The target was the Sm domain-containing protein from Tubulinosematidae.

Target sequence: MDRPVLENPKQFLLRLVKKRVRISITNNLEYLGVLESVDEYFNVLLSESIELVKNEEQGYVGDILFRCNNVMSITEVNDNQ

Starting antibody Fv, with each chain numbered sequentially: VH: QVQLVQSGAEVKKPGSSVKVSCKASGGNFRLFSVSWVRQAPGQGLEWMGWIVPIISFTNYAQKFQGRVIITADESSNTAYMELNSLKSEDTAVYYCAKPDVSYVNENYIRLNLALEIWGQGTMVTVSS VL: DIVLTQTPLSLPVSLGDQASISCRSSQSLLHSDGNSYLHWYLQKPGQSPKLLIYKASNRASGVPDRFSGSGSGTDFTLKISRVEAEDLGVYFCSQTGSLAETTFGAGTKLELK

All structures and outcomes here were computed predictions, not laboratory measurements.

## Mutant 1: VH R110Y

VH R110, in CDR-H3, hydrogen-bonded to the backbone of target V61 and packed against V61 and I64. The predicted effect of R110Y on binding was essentially none, so the starting design stayed. The tyrosine only grazed target V61 to I64. VH F57 gained target S37 and VL Y37 lost target Y60. Arginine's contacts seemed dispensable in this setting.

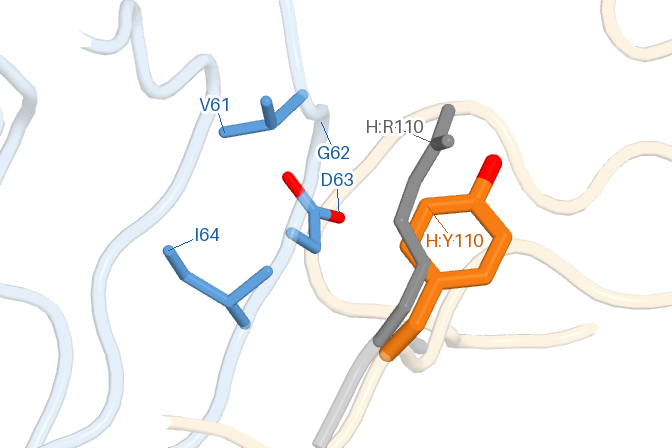
VH R110Y beside target V61 to I64, with the old side chain gray, the new one orange and target residues blue. Throughout, dashed lines are the polar contacts of just the one model drawn; only those that persist from model to model count as bonds in the text.

## Mutant 2: VH E106D

VH E106, in CDR-H3, hydrogen-bonded through its backbone to N70 in a target helix. With E106D, the model expected an unchanged partner for the target, and the change was not kept. The bond survived, although VH R110 lost target I64. A backbone contact probably depended little on side-chain length.

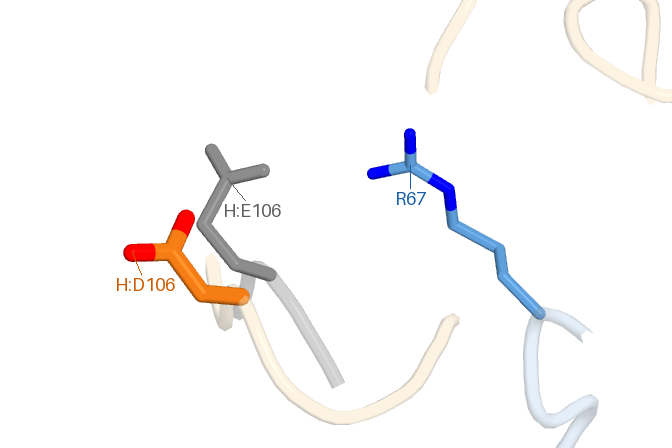
VH E106D with target R67.

## Mutant 3: VH L111D

VH L111, in CDR-H3, made a backbone-to-backbone hydrogen bond with target D63 and packed against D63 and I64. With L111D, the predicted association deteriorated sharply, and the change was dropped. The model found no reliable placement for the binder. Aspartate likely gave up hydrophobic packing while setting a negative charge beside target D63.

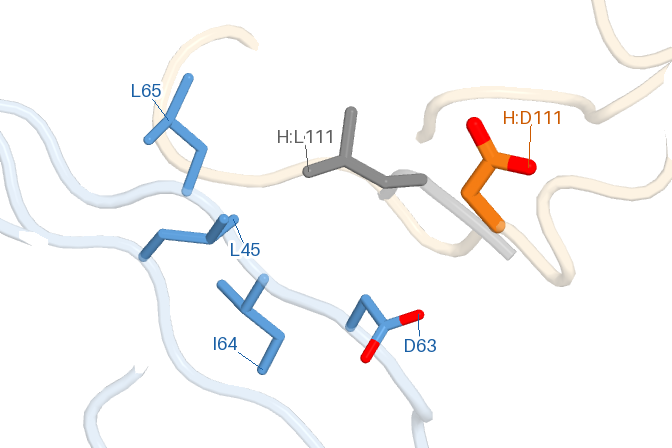
VH L111D with target L45, D63, I64 and L65.

## Mutant 4: VH Y108H

VH Y108, in CDR-H3, lay against Y31, I64 and F66 on the target's strands. Y108H yielded a much looser binder in the prediction and was discarded. The docking became uncertain. Histidine, smaller and more polar, probably covered this hydrophobic patch poorly.

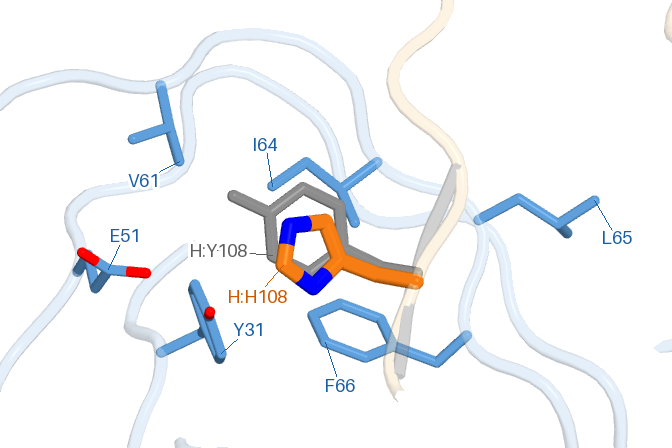
VH Y108H with target Y31, E51, V61, I64, L65 and F66.

## Mutant 5: VH I55G

VH I55, in CDR-H2, packed against target N43, L65 and R67. I55G was predicted to make a much tighter binder and became the best design so far.

The glycine only brushed target S37, V38 and D39. VH F57 left target L65 and gained E36 and S37, while VH Y108 gained a hydrogen bond to target E51. VH L111 lost target I64, and VH N112 lost a hydrogen bond to target D63. Removing the branched side chain may have let the loop, and the binder with it, settle differently.

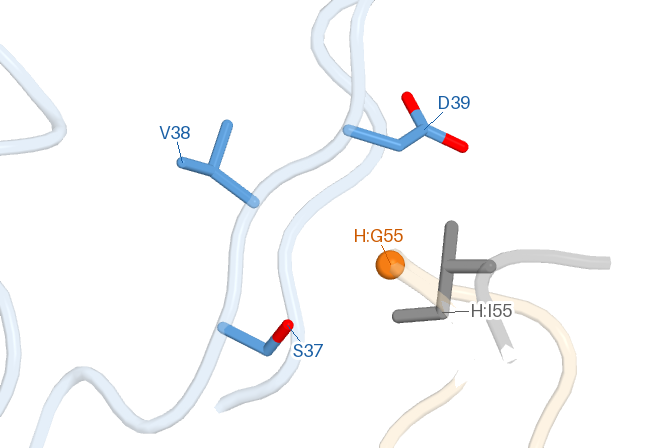
VH I55G with target S37, V38 and D39, the old binder laid onto the new pose.

## Mutant 6: VH R110Y

In the I55G design, VH R110 still bonded to the backbone of target V61 and touched V61 and I64. Introduced here, R110Y gave a severely compromised predicted affinity and was not kept. No dependable complex emerged. The starting design had tolerated this change, so the shifted pose may have relied more on arginine or left less room for a ring.

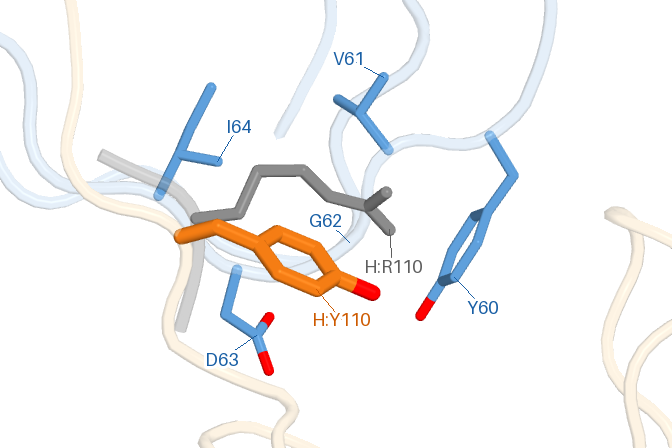
VH R110Y with target Y60 to I64.

## Mutant 7: VL L99D

VL L99, in CDR-L3, packed against target E36 and S47 and hydrogen-bonded through its backbone to target D63. Predicted binding went steeply downward with L99D, so I55G alone remained the best design so far.

The aspartate merely skimmed target Y60. VH L111 gained target L45 and I64, but the hydrogen bonds from VH Y108 to target E51 and VL S98 to target E48 disappeared. A carboxylate probably sat badly between target E36 and D63.

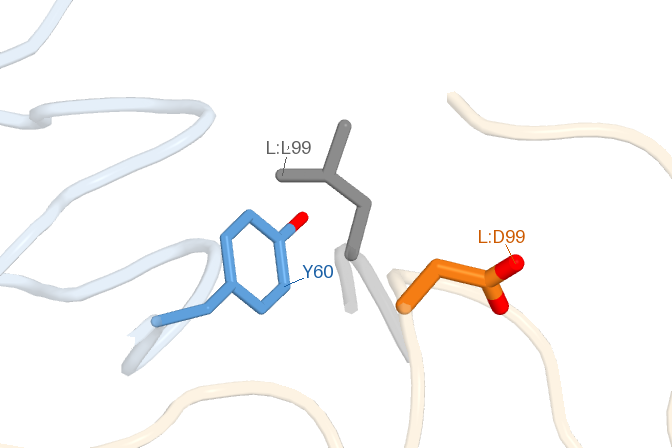
VL L99D with target Y60, the old binder laid onto the new pose.

## Mutant 8: VL S98D

VL S98, in CDR-L3, touched and hydrogen-bonded to E48 in a target loop. With S98D, the model expected a far looser partner for the target, and serine stayed. The aspartate still touched target E48, but its charge lay close to both E48 and D63, making repulsion the likely cause. VH Y108 also lost its bond to target E51.

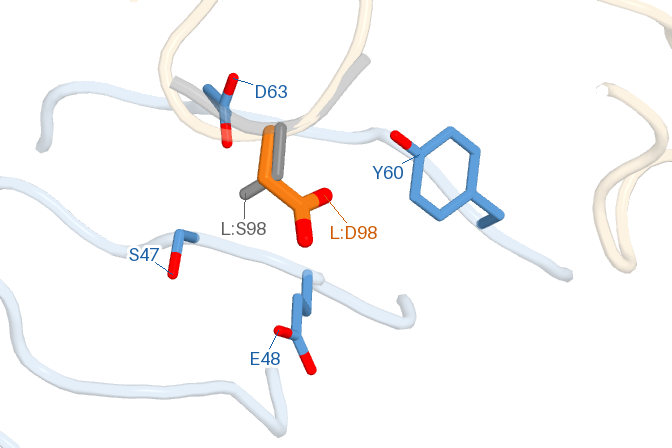
VL S98D with target S47, E48, Y60 and D63.

## Mutant 9: VL H31W

VL H31, in CDR-L1, rested against target Y60. With H31W, the modelled association weakened greatly, and the change was set aside. The model could not place the binder with confidence. Tryptophan may have been too bulky for the space beside target Y60.

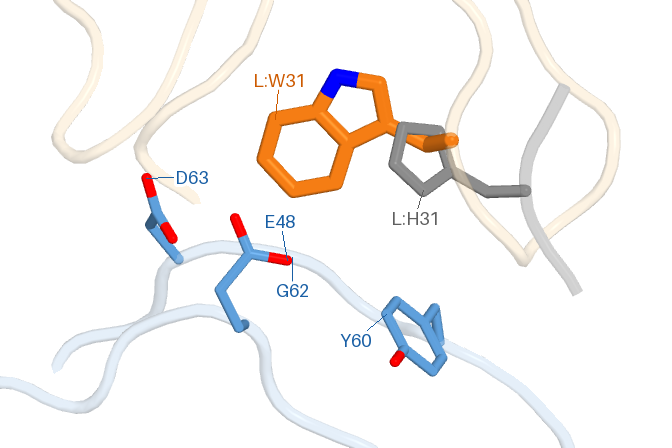
VL H31W with target E48, Y60, G62 and D63.

## Mutant 10: VL L99H

VL L99 still contacted target E36, S47 and D63. L99H yielded a much looser predicted binder and was not carried forward.

The histidine instead packed against target Y60 and hydrogen-bonded to it. New contacts appeared, including a salt bridge from VH R30 to target D39, but VH F57 lost target S37, VH Y108 its bond to target E51, and VL S32 its bond to the target Y60 backbone. The polar ring apparently could not hold leucine's place, and the interface rearranged.

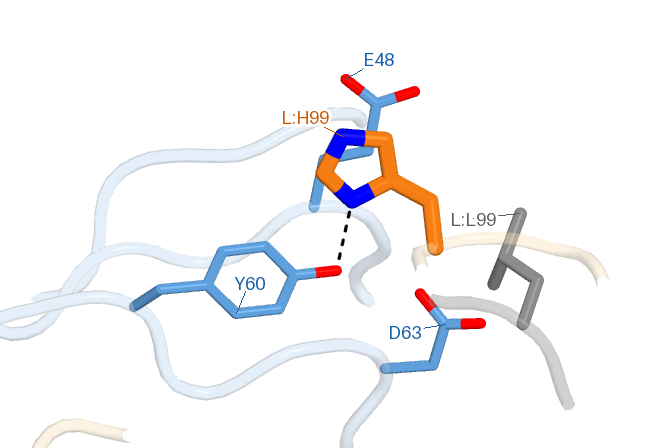
VL L99H with target E48, Y60 and D63, the old binder laid onto the new pose.

## Mutant 11: VH N112S

VH N112, in CDR-H3, packed against target G62 and D63 and hydrogen-bonded to the D63 backbone. N112S was predicted to make a tighter binder, and VH I55G+N112S became the best design so far. The serine made no consistent contact with the target, so the contacts did not explain the gain. A smaller side chain may have eased crowding.

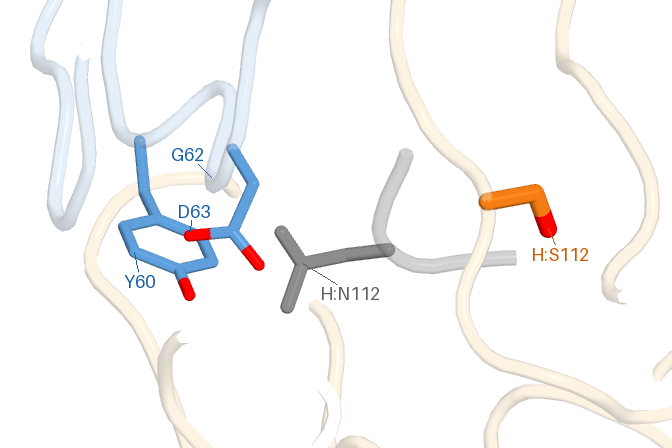
VH N112S with target Y60, G62 and D63.

## Mutant 12: VH N107D

VH N107, in CDR-H3, touched target I25 and hydrogen-bonded through its backbone to target N70. Introduced into the binder, N107D roughly conserved the predicted affinity and was not adopted. The aspartate packed against target N70 and made a backbone-to-backbone bond with target R67, while VH E106 lost its bond to target N70. The gains and losses probably balanced.

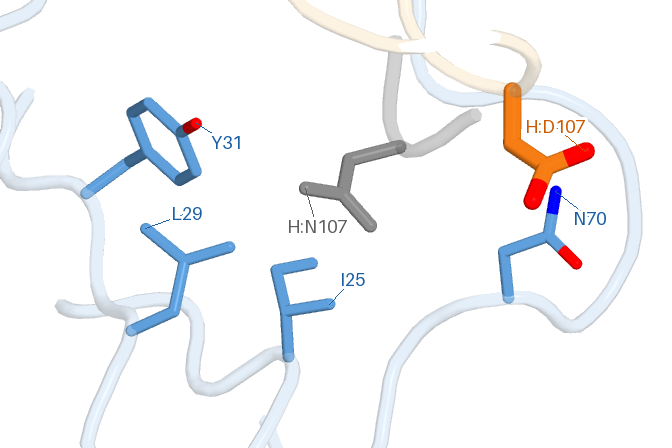
VH N107D with target I25, L29, Y31 and N70.

## Mutant 13: VH R110Y

In the I55G+N112S design, VH R110 retained its backbone partner, target V61, and its packing against V61 and I64. R110Y sent predicted binding sharply downward, and arginine stayed. The binder's placement was again uncertain, suggesting that N112S had not eased the dependence on arginine.

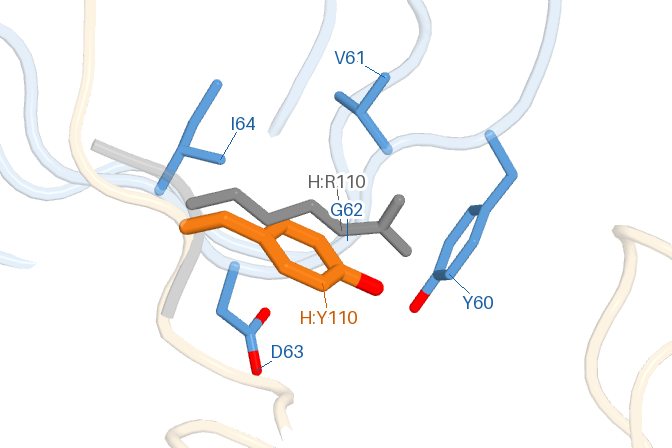
VH R110Y with target Y60 to I64.

## Mutant 14: VH G55I

VH G55 made only glancing contact with target D39, and G55I restored the starting residue. The model expected the target to find this a much looser partner, so glycine stayed.

The isoleucine returned to target N43 and L65, while VH I54 lost both and VH F57 traded target E36 for D39. Gains at VH W50 and V52, on target L45 and L65 respectively, did not compensate. Glycine's advantage probably lay in letting its neighbors sit better.

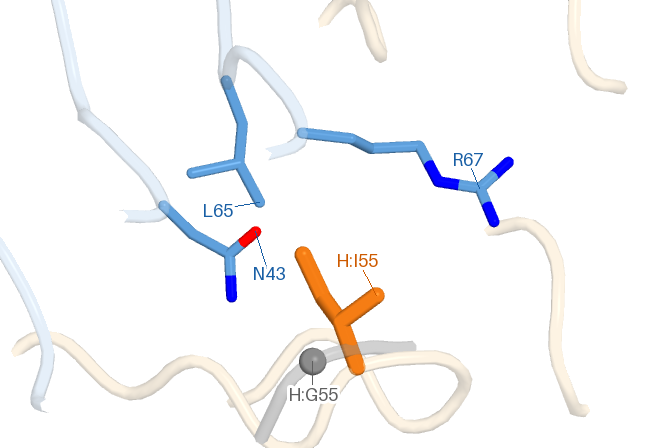
VH G55I with target N43, L65 and R67, the old binder laid onto the new pose.

## Mutant 15: VH R110F

VH R110 lay along target V61 and I64, hydrogen-bonded to the V61 backbone. With R110F, the predicted association deteriorated greatly, and the change was dropped. No trustworthy docking was found. Phenylalanine fared like tyrosine in the G55 designs, which pointed to ring bulk or the loss of arginine rather than tyrosine's hydroxyl.

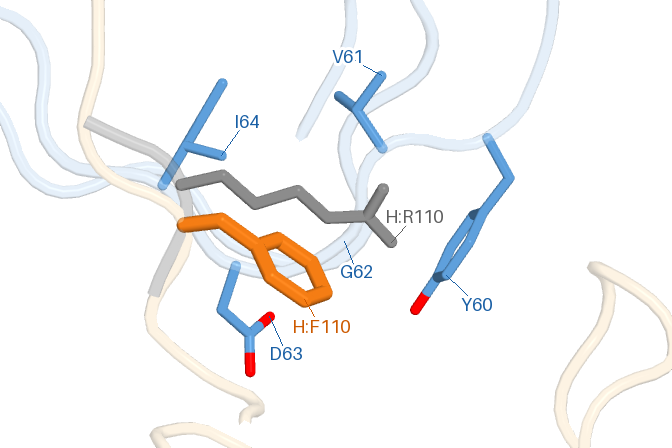
VH R110F with target Y60 to I64.

## Mutant 16: VL L99Y

VL L99 packed against target E36 and S47, with its backbone bonded to target D63. L99Y yielded a far looser binder in the model and was not kept.

The tyrosine touched target E36, L45, S47 and D63 but lacked the backbone bond. VH F57 left target E36 and gained V38, D39 and N43. All three replacements for leucine lost that bond, suggesting that leucine's size and shape held CDR-L3 in position.

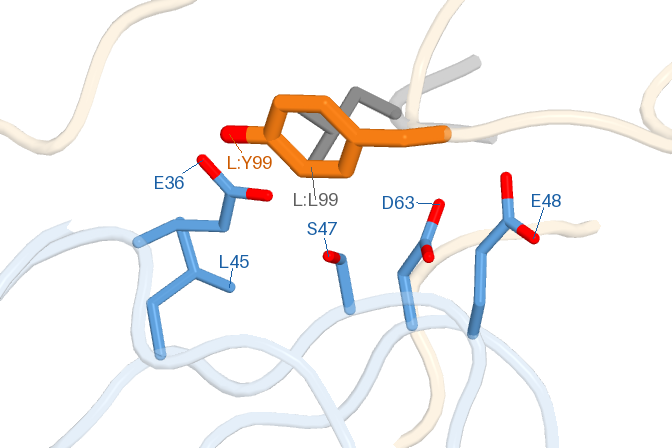
VL L99Y with target E36, L45, S47, E48 and D63.

## The final design

The best design overall was VH I55G+N112S. It was predicted to bind far better than the start, with moderate confidence in the modelled interface.

Final sequence: VH: QVQLVQSGAEVKKPGSSVKVSCKASGGNFRLFSVSWVRQAPGQGLEWMGWIVPIGSFTNYAQKFQGRVIITADESSNTAYMELNSLKSEDTAVYYCAKPDVSYVNENYIRLSLALEIWGQGTMVTVSS VL: DIVLTQTPLSLPVSLGDQASISCRSSQSLLHSDGNSYLHWYLQKPGQSPKLLIYKASNRASGVPDRFSGSGSGTDFTLKISRVEAEDLGVYFCSQTGSLAETTFGAGTKLELK

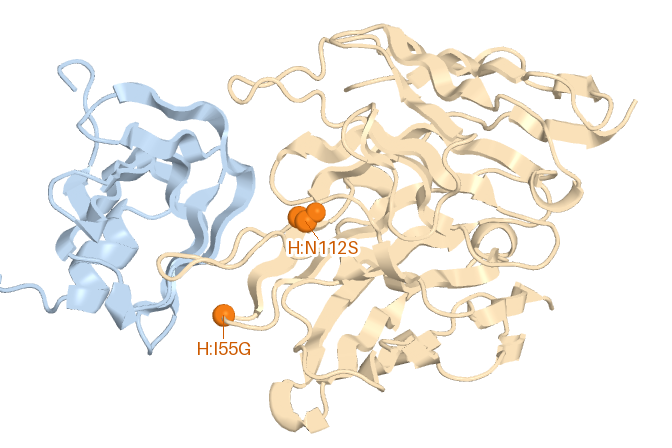
The final complex, with the target pale blue, the binder pale orange and the side chains that differ from the start as orange spheres.

## What the target wants

The predictions favored a CDR-H3 lying along the target strand from V61 to F66, with the backbones of VH I109 and L111 bonded to target L65 and D63. They favored tyrosine over histidine at VH 108 and leucine over aspartate at VH 111. With glycine at VH 55, arginine at VH 110 did much better than either aromatic tried. Aspartate was tolerated at VH 106 and 107.

Both predicted gains came from smaller side chains: glycine at VH 55, which left VH I54 and F57 to cover the nearby target surface, and serine at VH 112. In VL, the predictions favored histidine at 31 against target Y60, a neutral serine at 98 beside target E48, and leucine at 99. They argued against added negative charge near target E36, E48 and D63, and against bulkier side chains at VH 55, VL 31 and VL 99.